The target is a Sel1 repeat family protein from Mitsuokella.

Target sequence: MHGSVLAGALLNRGINSYKAGHYEAALHDLFIADKQGHMKAARYIGLCYENGYGVKKDVKKAAEWFHKAASRGDETKNAPKPSPRANA

Starting nanobody, numbered sequentially along the chain: QVQLQESGGGLVQAGGSLRLSCAASGSISSDDLMGWYRQAPGKQREFVAISSSDYDVEAGSVKGRFTISRDNAKNTVYLQMNSLEPEDTAVYYCNVFSGNVDYWGQGTQVTVSA

Folding the sequences together gives this model.
């Protein structure tokens, strides 16, 4: 299933889930997209660790994921703010 | 090529616990994704939990009740299932994602009676 799904489709679904506040679903897709080599997934995973979205908050892990994103050429200004949970 | 052997399914009363195991044979690395998915009759397969060397994530619907864990020395992933509810009844599938390929087990039935 994962190998048959284009990395861009999983990245997009993961980002949409992130914006909707469905963080565990987002992380599932983003982790797979990262393993498929999609450069933008790491930044969103970093945001999840920074804020405790779907995972235990861990600012050291967040920094590691942001470093991974930067080393892949992902620019931080392209990532949207997290969705407010109250408007889900 | 990776082969997966699941175990630990069965019949349990609501409120009970089960521990699923999935042993992988073949070449996998600690960075490969291992995980659990489930499919109830007439429904689509859904994500339950995934793990790698750096992270574990459980689906929101099972978070706090189910915990994934991994023993890299045995190439085995576990799913500890607590506070089971009838809606957890499904066939549970082990998955390994390695080298852009999905490997699936044959599934193990979990049935939770009221």
């Amino acid at each position: 299933m994962h190998g048959s799904v284009l990395a861009g489709a999983l990245l997009n679904r993961g980002i949409n889930s992130y914006k909707a506040g469905h963080y565990e679903a987002a992380l599932h897709d983003l982790f797979i997209a990262d393993k498929q080599g999609h450069m933008k997934a790491a930044r969103y995973i970093g945001l999840c660790y920074e804020n405790g979205y779907g995972v235990k908050k861990d600012v050291k892990k967040a920094a590691e994921w942001f470093h991974k994103a930067a080393s892949r050429g992902d620019e931080t200004k392209n990532a949207p703010k997290p969705s407010p949970r109250a408007n889900a | 090529q990776v082969q997966l052997q699941e175990s630990g399914g069965g019949l349990v009363q609501a409120g009970g616990s089960l521990r699923l195991s999935c042993a992988a044979s073949g070449s996998i690395s600690s960075d490969d994704l291992m995980g659990w998915y489930r499919q109830a009759p007439g429904k689509q397969r859904e994500f339950v939990a995934i793990s790698s060397s750096d992270y574990d994530v459980e689906a929101g619907s099972v978070k706090g009740r189910f915990t994934i864990s991994r023993d890299n020395a045995k190439n085995t992933v576990y799913l500890q299932m607590n506070s089971l509810e009838p809606e957890d009844t499904a066939v549970y599938y082990c998955n390994v994602f390695s080298g852009n390929v999905d490997y699936w087990g044959q599934g193990t039935q979990v049935t939770v009676s009221a």

Every structure and every effect on binding here is a computed prediction, with nothing measured.

Is the F97S mutant predicted to be a better binder than the starting nanobody, our first working design? The binder's F97, in CDR3, packs against target H2, G3, I32, K35 and Q36.

Result: No, it is a far poorer binder in the prediction, with no reliable pose. Serine probably leaves empty the space that the ring fills.

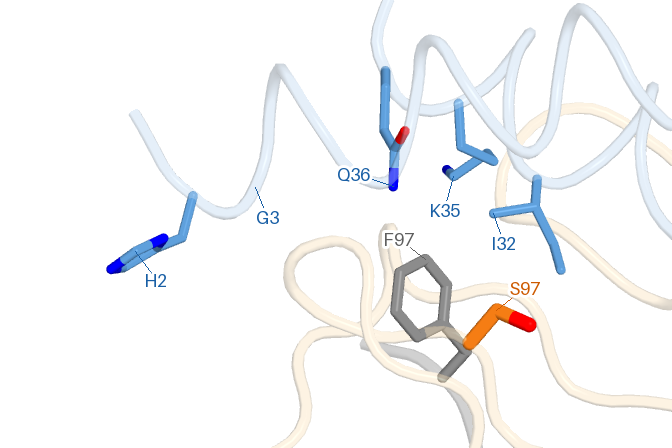
F97S beside target H2, I32, K35 and Q36, with the old side chain gray, the new one orange and target residues blue. Only one of the repeated predictions is pictured each time, with dashes for its possible hydrogen bonds; the text counts only contacts that most of the models share.

Would L33I/F97Y be expected to help or hurt the interaction? The binder's L33, in CDR1, shares target I32 and K35 with F97.

Result: It is predicted to hurt badly, leaving the complex poorly defined. A buried tyrosine hydroxyl could be costly, but the two edits are not separated here.

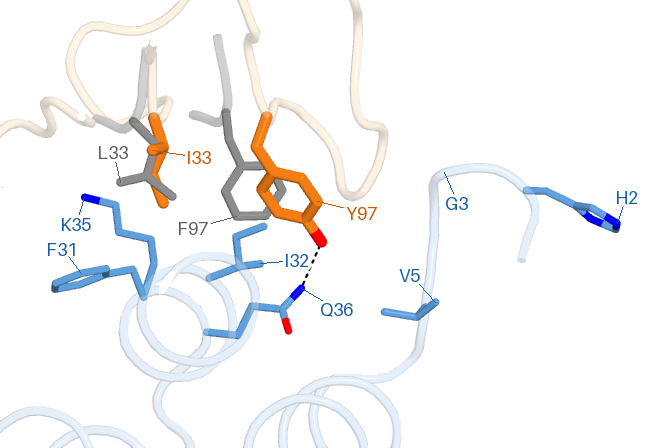
L33I/F97Y near target F31, I32, K35 and Q36.

Does F97H/D102Q look favourable or unfavourable for binding? Near F97 in CDR3, the binder's D102 lies against target M1 and H2, hydrogen bonding to H2 and the backbone of M1 through G3.

Result: Strongly unfavourable, by prediction, and no convincing pose emerges. A more polar ring and the loss of a charged hydrogen bond acceptor may both contribute.

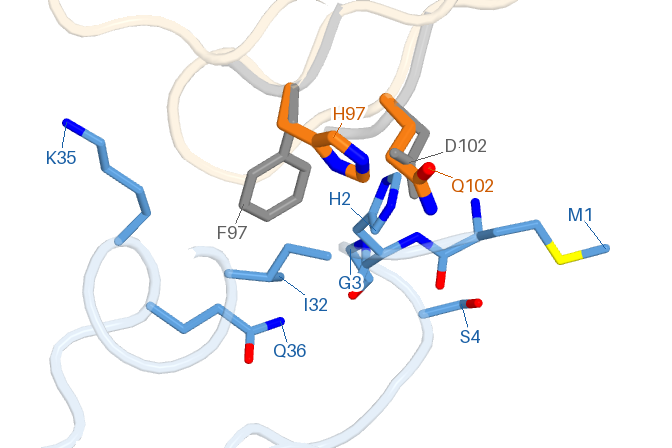
F97H/D102Q laid onto the earlier pose, near target M1, H2, I32 and Q36.

What is F97S/D102Q predicted to do to complex formation? It replaces both the ring on target I32 and the aspartate at the target's N-terminus.

Result: Complex formation is predicted to be disfavoured. The loss is milder than with F97S alone, but there is no trustworthy pose to explain why.

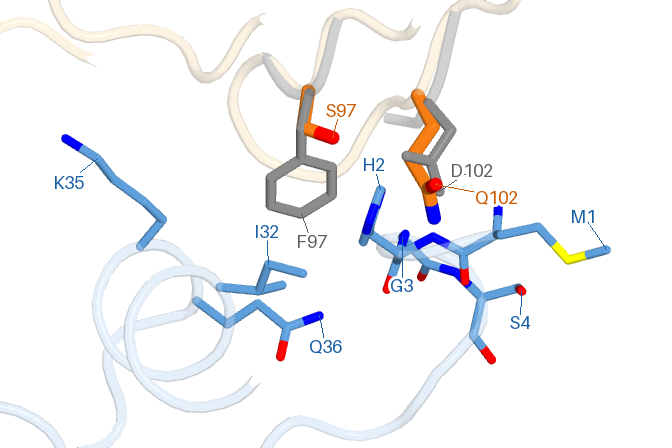
F97S/D102Q laid onto the earlier pose, near target M1, H2, I32 and Q36.

Is the Y55E mutant predicted to bind more strongly? The binder's Y55, in CDR2, rests on target F31 and W65.

Result: No, it is predicted to bind much more weakly, with no dependable placement. A carboxylate is probably a poor partner for these aromatic rings.

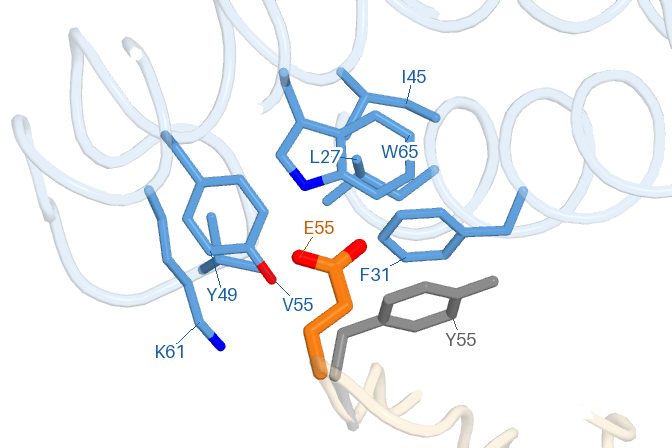
Y55E laid onto the earlier pose, near target F31, Y49, K61 and W65.

Does D56V make a better predicted binder than the working design? The binder's D56, in CDR2, has no steady contact with the target.

Result: Yes, it is the better binder in the prediction and becomes the working design. The valine only grazes target V55, while binder Y37 and F97 lose their contacts with target H2. These contacts do not explain the gain, though removing a charge or changing the loop's preferred shape might.

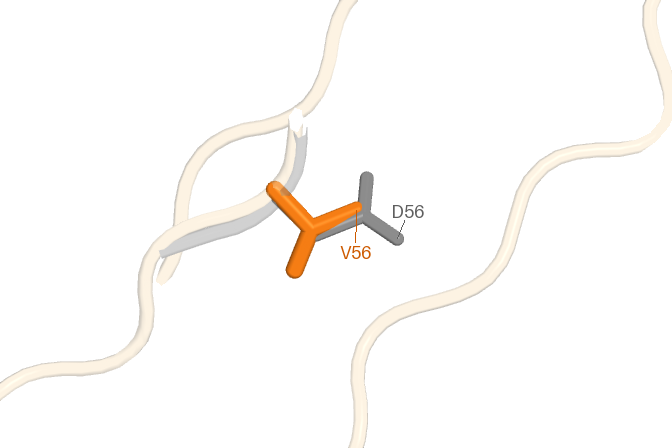
D56V, with no target residue close enough to draw.

Should Y55F/N100R help or hurt the modelled interaction? The binder's Y55 lies on target F31 and W65, and its N100, in CDR3, only brushes target Q36.

Result: It is predicted to hurt greatly, and the pose becomes uncertain. Phenylalanine keeps the ring, so the cause could be the missing hydroxyl, the bulky positive arginine, or both.

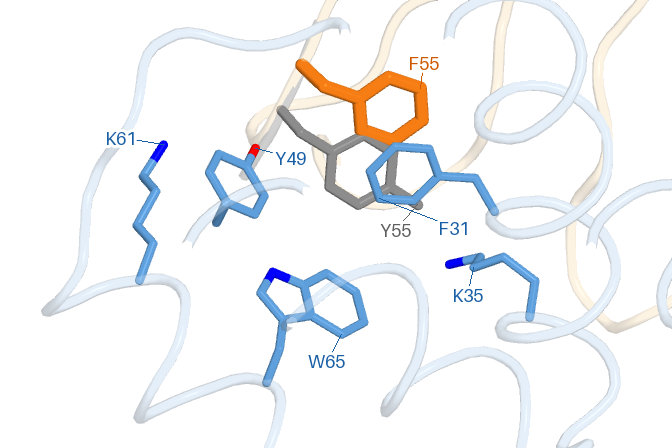
Y55F near target F31, Y49, K61 and W65.

Is V56N/N100D expected to be favourable or unfavourable? The binder's V56 and N100 make only glancing contact, with target V55 and Q36 respectively.

Result: Very unfavourable in the prediction, with no settled pose. Giving up the helpful valine may account for some of this, but the new charge at 100 could also matter.

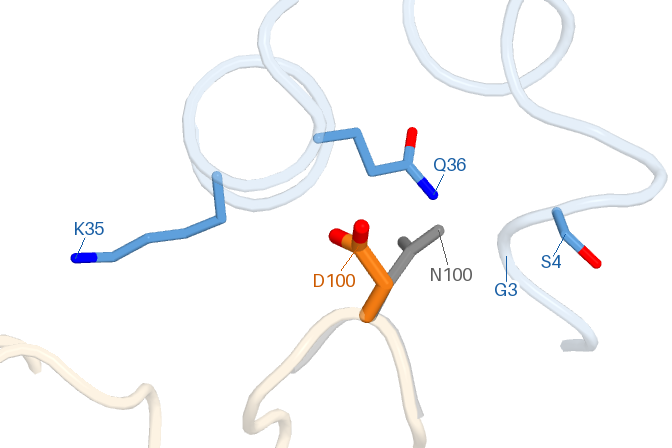
N100D laid onto the earlier pose, near target G3, S4, K35 and Q36.

How should Y55K affect complex formation in the model? It puts a flexible, positive side chain where the binder's tyrosine meets target F31 and W65.

Result: Complex formation is predicted to be strongly disfavoured, and no reliable arrangement is found. Since both charges fare badly here, losing the ring's packing is the likely common cause.

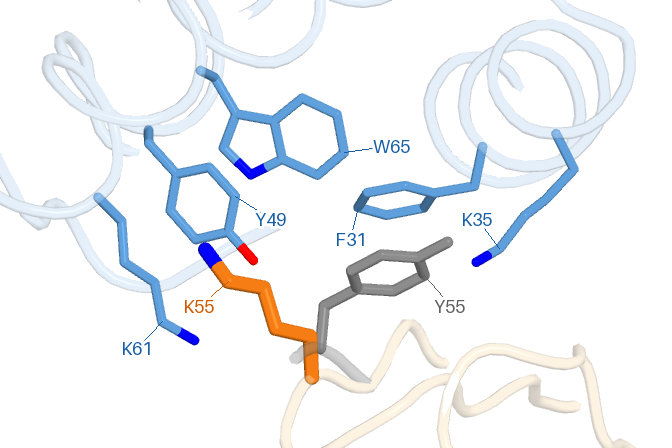
Y55K laid onto the earlier pose, near target F31, Y49, K61 and W65.

Is D102E predicted to strengthen binding? In the working design, the binder's D102 makes only faint contact with target M1.

Result: No, predicted binding is weaker. E102 hydrogen bonds to target H28 and packs against I32, but the pose shifts. Binder F47 and I50 leave H28, binder D54 loses its backbone hydrogen bond to target K61, and binder E46 approaches the like-charged target E24. New contacts with target G54 and K56 apparently do not make up for this.

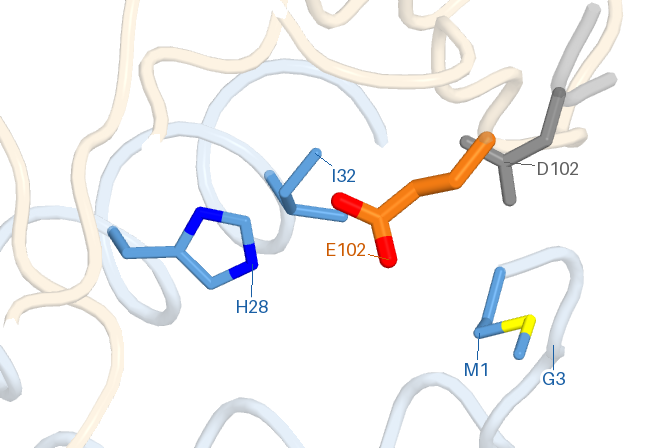
D102E near target M1, G3, H28 and I32.

Is D31S/D102E a better predicted binder than the working design? The binder's D31, in CDR1, makes a backbone hydrogen bond to target K35, while D102 just reaches target M1.

Result: No, it is predicted to be poorer. S31 keeps the backbone bond, and E102 again reaches target H28 and I32. The pose shifts with the same losses at target H28 and K61 and the same approach to E24, which points to the longer glutamate as the cause.

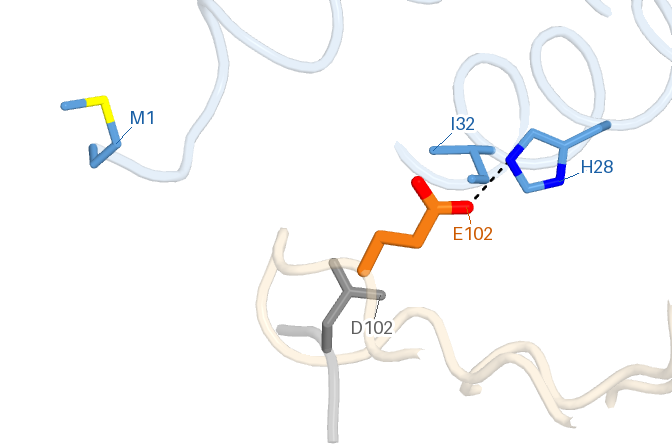
D102E in the double mutant, near target M1, H28 and I32.

Would N100H be expected to help or hurt? The binder's N100 sits at the rim, in light contact with target Q36.

Result: It is predicted to hurt severely, with no credible pose. So slight a contact does not explain this. Asparagine may support the shape of CDR3, which would also fit the mutants carrying arginine or aspartate here.

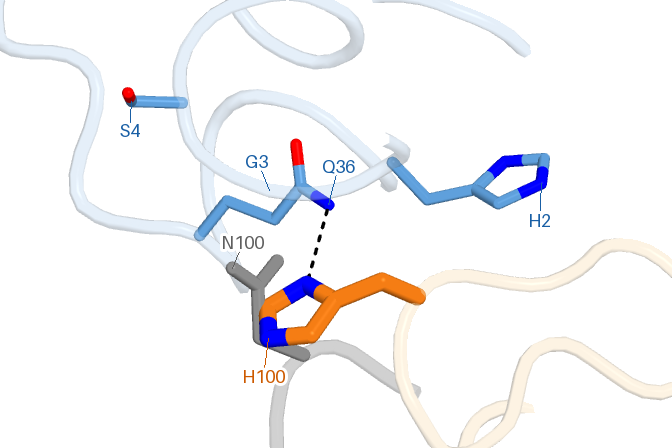
N100H near target H2, G3, S4 and Q36.

Does D54Y/A59H look favourable or unfavourable? In the binder's CDR2, D54 makes a backbone hydrogen bond to target K61, and A59 skims target E24.

Result: Unfavourable, by prediction. Y54 only grazes K61, and H59 adds nothing substantial at E24. Binder D31 gains a salt bridge to target K35, but the lost backbone bond may outweigh it.

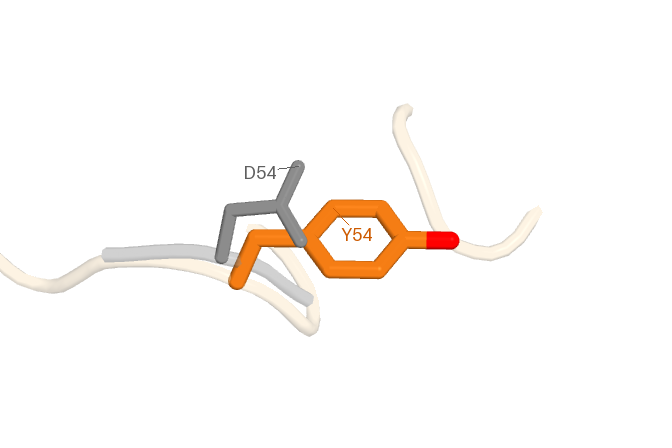
D54Y, with no target residue close enough to draw.

What is the predicted effect of L33F/A59Y on complex formation? The binder's L33 packs against target I32 and K35, while A59 is just within reach of target E24.

Result: Complex formation is predicted to be heavily disfavoured, with no clear pose. Either new ring could crowd the interface.

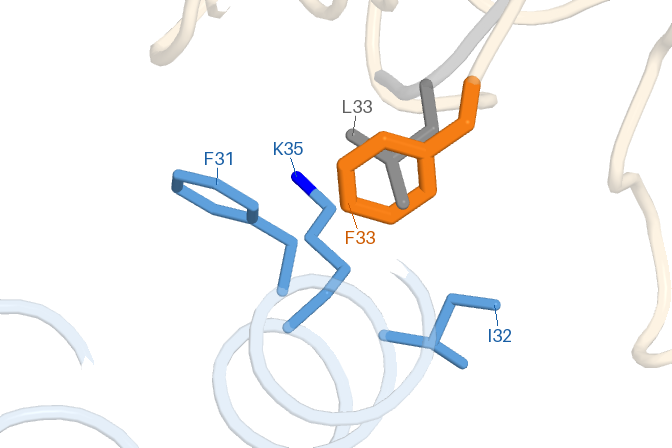
L33F near target F31, I32 and K35.

Is D31E/L33I predicted to bind more strongly? Both CDR1 residues meet target K35, D31 through a backbone hydrogen bond and L33 through packing that extends to target I32.

Result: Yes, predicted binding is stronger, and this becomes the working design, with V56 retained. E31 and I33 keep the same contacts. Binder D102 regains a hydrogen bond to target H2, while binder Y55 leaves target W65. A subtle adjustment of fit may be responsible, and neither edit can be credited alone. Isoleucine's acceptance here suggests that F97Y drove the earlier loss with L33I/F97Y.

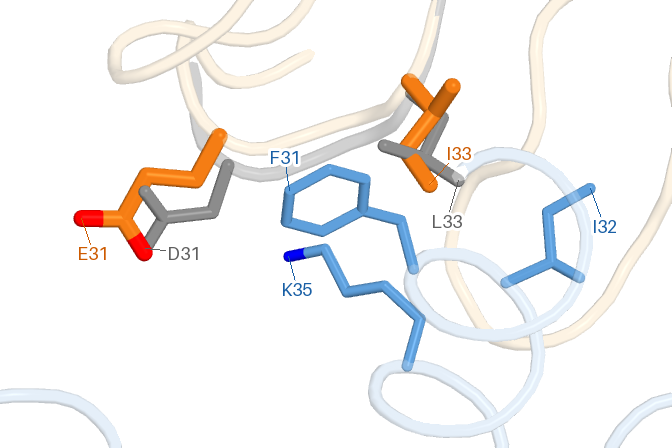
D31E/L33I near target F31, I32 and K35.

Does I50E give a better predicted binder than the working design? The binder's I50, in CDR2, sits against target H28 and F31.

Result: No, it is far poorer in the prediction. The nanobody takes a different pose, where E50 forms salt bridges with target K40 and R43 and a hydrogen bond with Y44. The original site probably cannot accommodate a buried charge in place of hydrophobic packing.

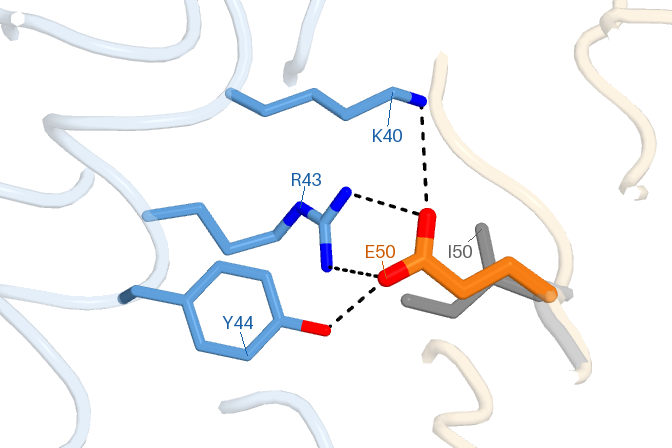
I50E near target K40, R43 and Y44, with the old binder laid onto the new pose.

Should I50S help or hurt the modelled interaction? It sets a small, uncharged side chain where the binder's isoleucine meets target H28 and F31.

Result: It is predicted to hurt greatly, leaving no well-defined complex. Together with I50E, this suggests that the position needs nonpolar bulk.

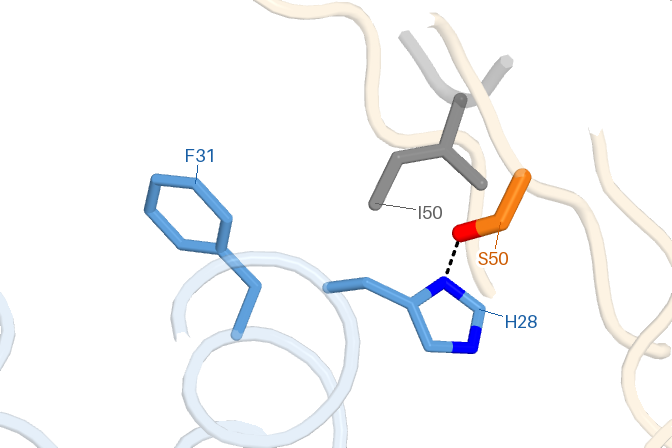
I50S near target H28 and F31.

Is Y55Q/D102E expected to be favourable or unfavourable? The binder's Y55 now packs against target F31, and D102 packs against and hydrogen bonds to target H2.

Result: Strongly unfavourable, by prediction, with no reliable pose. Removing the ring at 55 and lengthening the acid at 102 each looked costly before, so both may contribute.

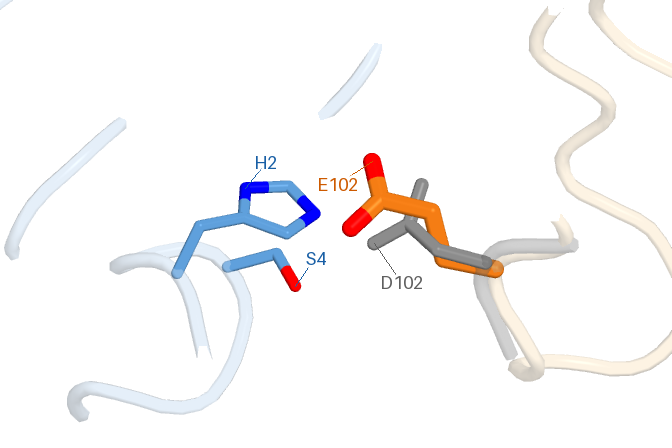
D102E laid onto the earlier pose, near target H2 and S4.

The best design overall carries D31E/L33I/D56V. It is predicted to bind far better than the start, although confidence in its modelled interface is only moderate.

Final sequence: QVQLQESGGGLVQAGGSLRLSCAASGSISSEDIMGWYRQAPGKQREFVAISSSDYVVEAGSVKGRFTISRDNAKNTVYLQMNSLEPEDTAVYYCNVFSGNVDYWGQGTQVTVSA

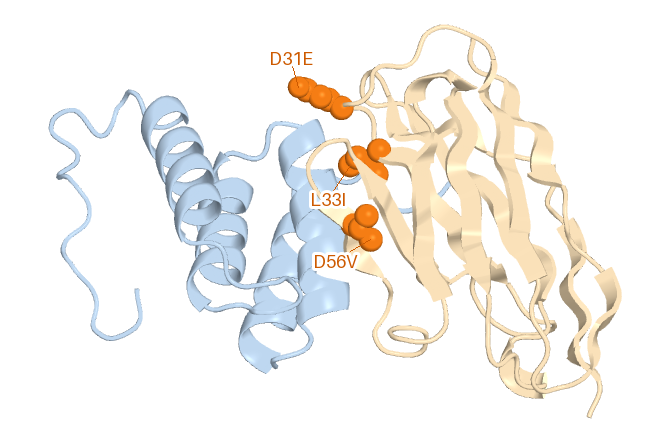
The final complex, with the target pale blue, the binder pale orange and the changed side chains as orange spheres.

What does this target want from a binder? The predictions favour hydrophobic cover over its helical surface: binder F97 on target I32, K35 and Q36, an aliphatic residue at binder 33 on I32 and K35, binder I50 on H28 and F31, and binder Y55 on F31. Binder Y37, F47 and V57 extend the contact across target E24, L27, H28 and F31, and binder K63 forms a salt bridge with E24, though none of these four was varied.

Around that core, the predictions favour backbone hydrogen bonds from binder 31 and 54 to target K35 and K61, a short aspartate at 102 beside target H2, asparagine at 100, valine at 56, and E31 paired with I33. They disfavour small or charged replacements for the hydrophobic core, glutamate at 102 and, less certainly, new rings at 33, 54 or 59.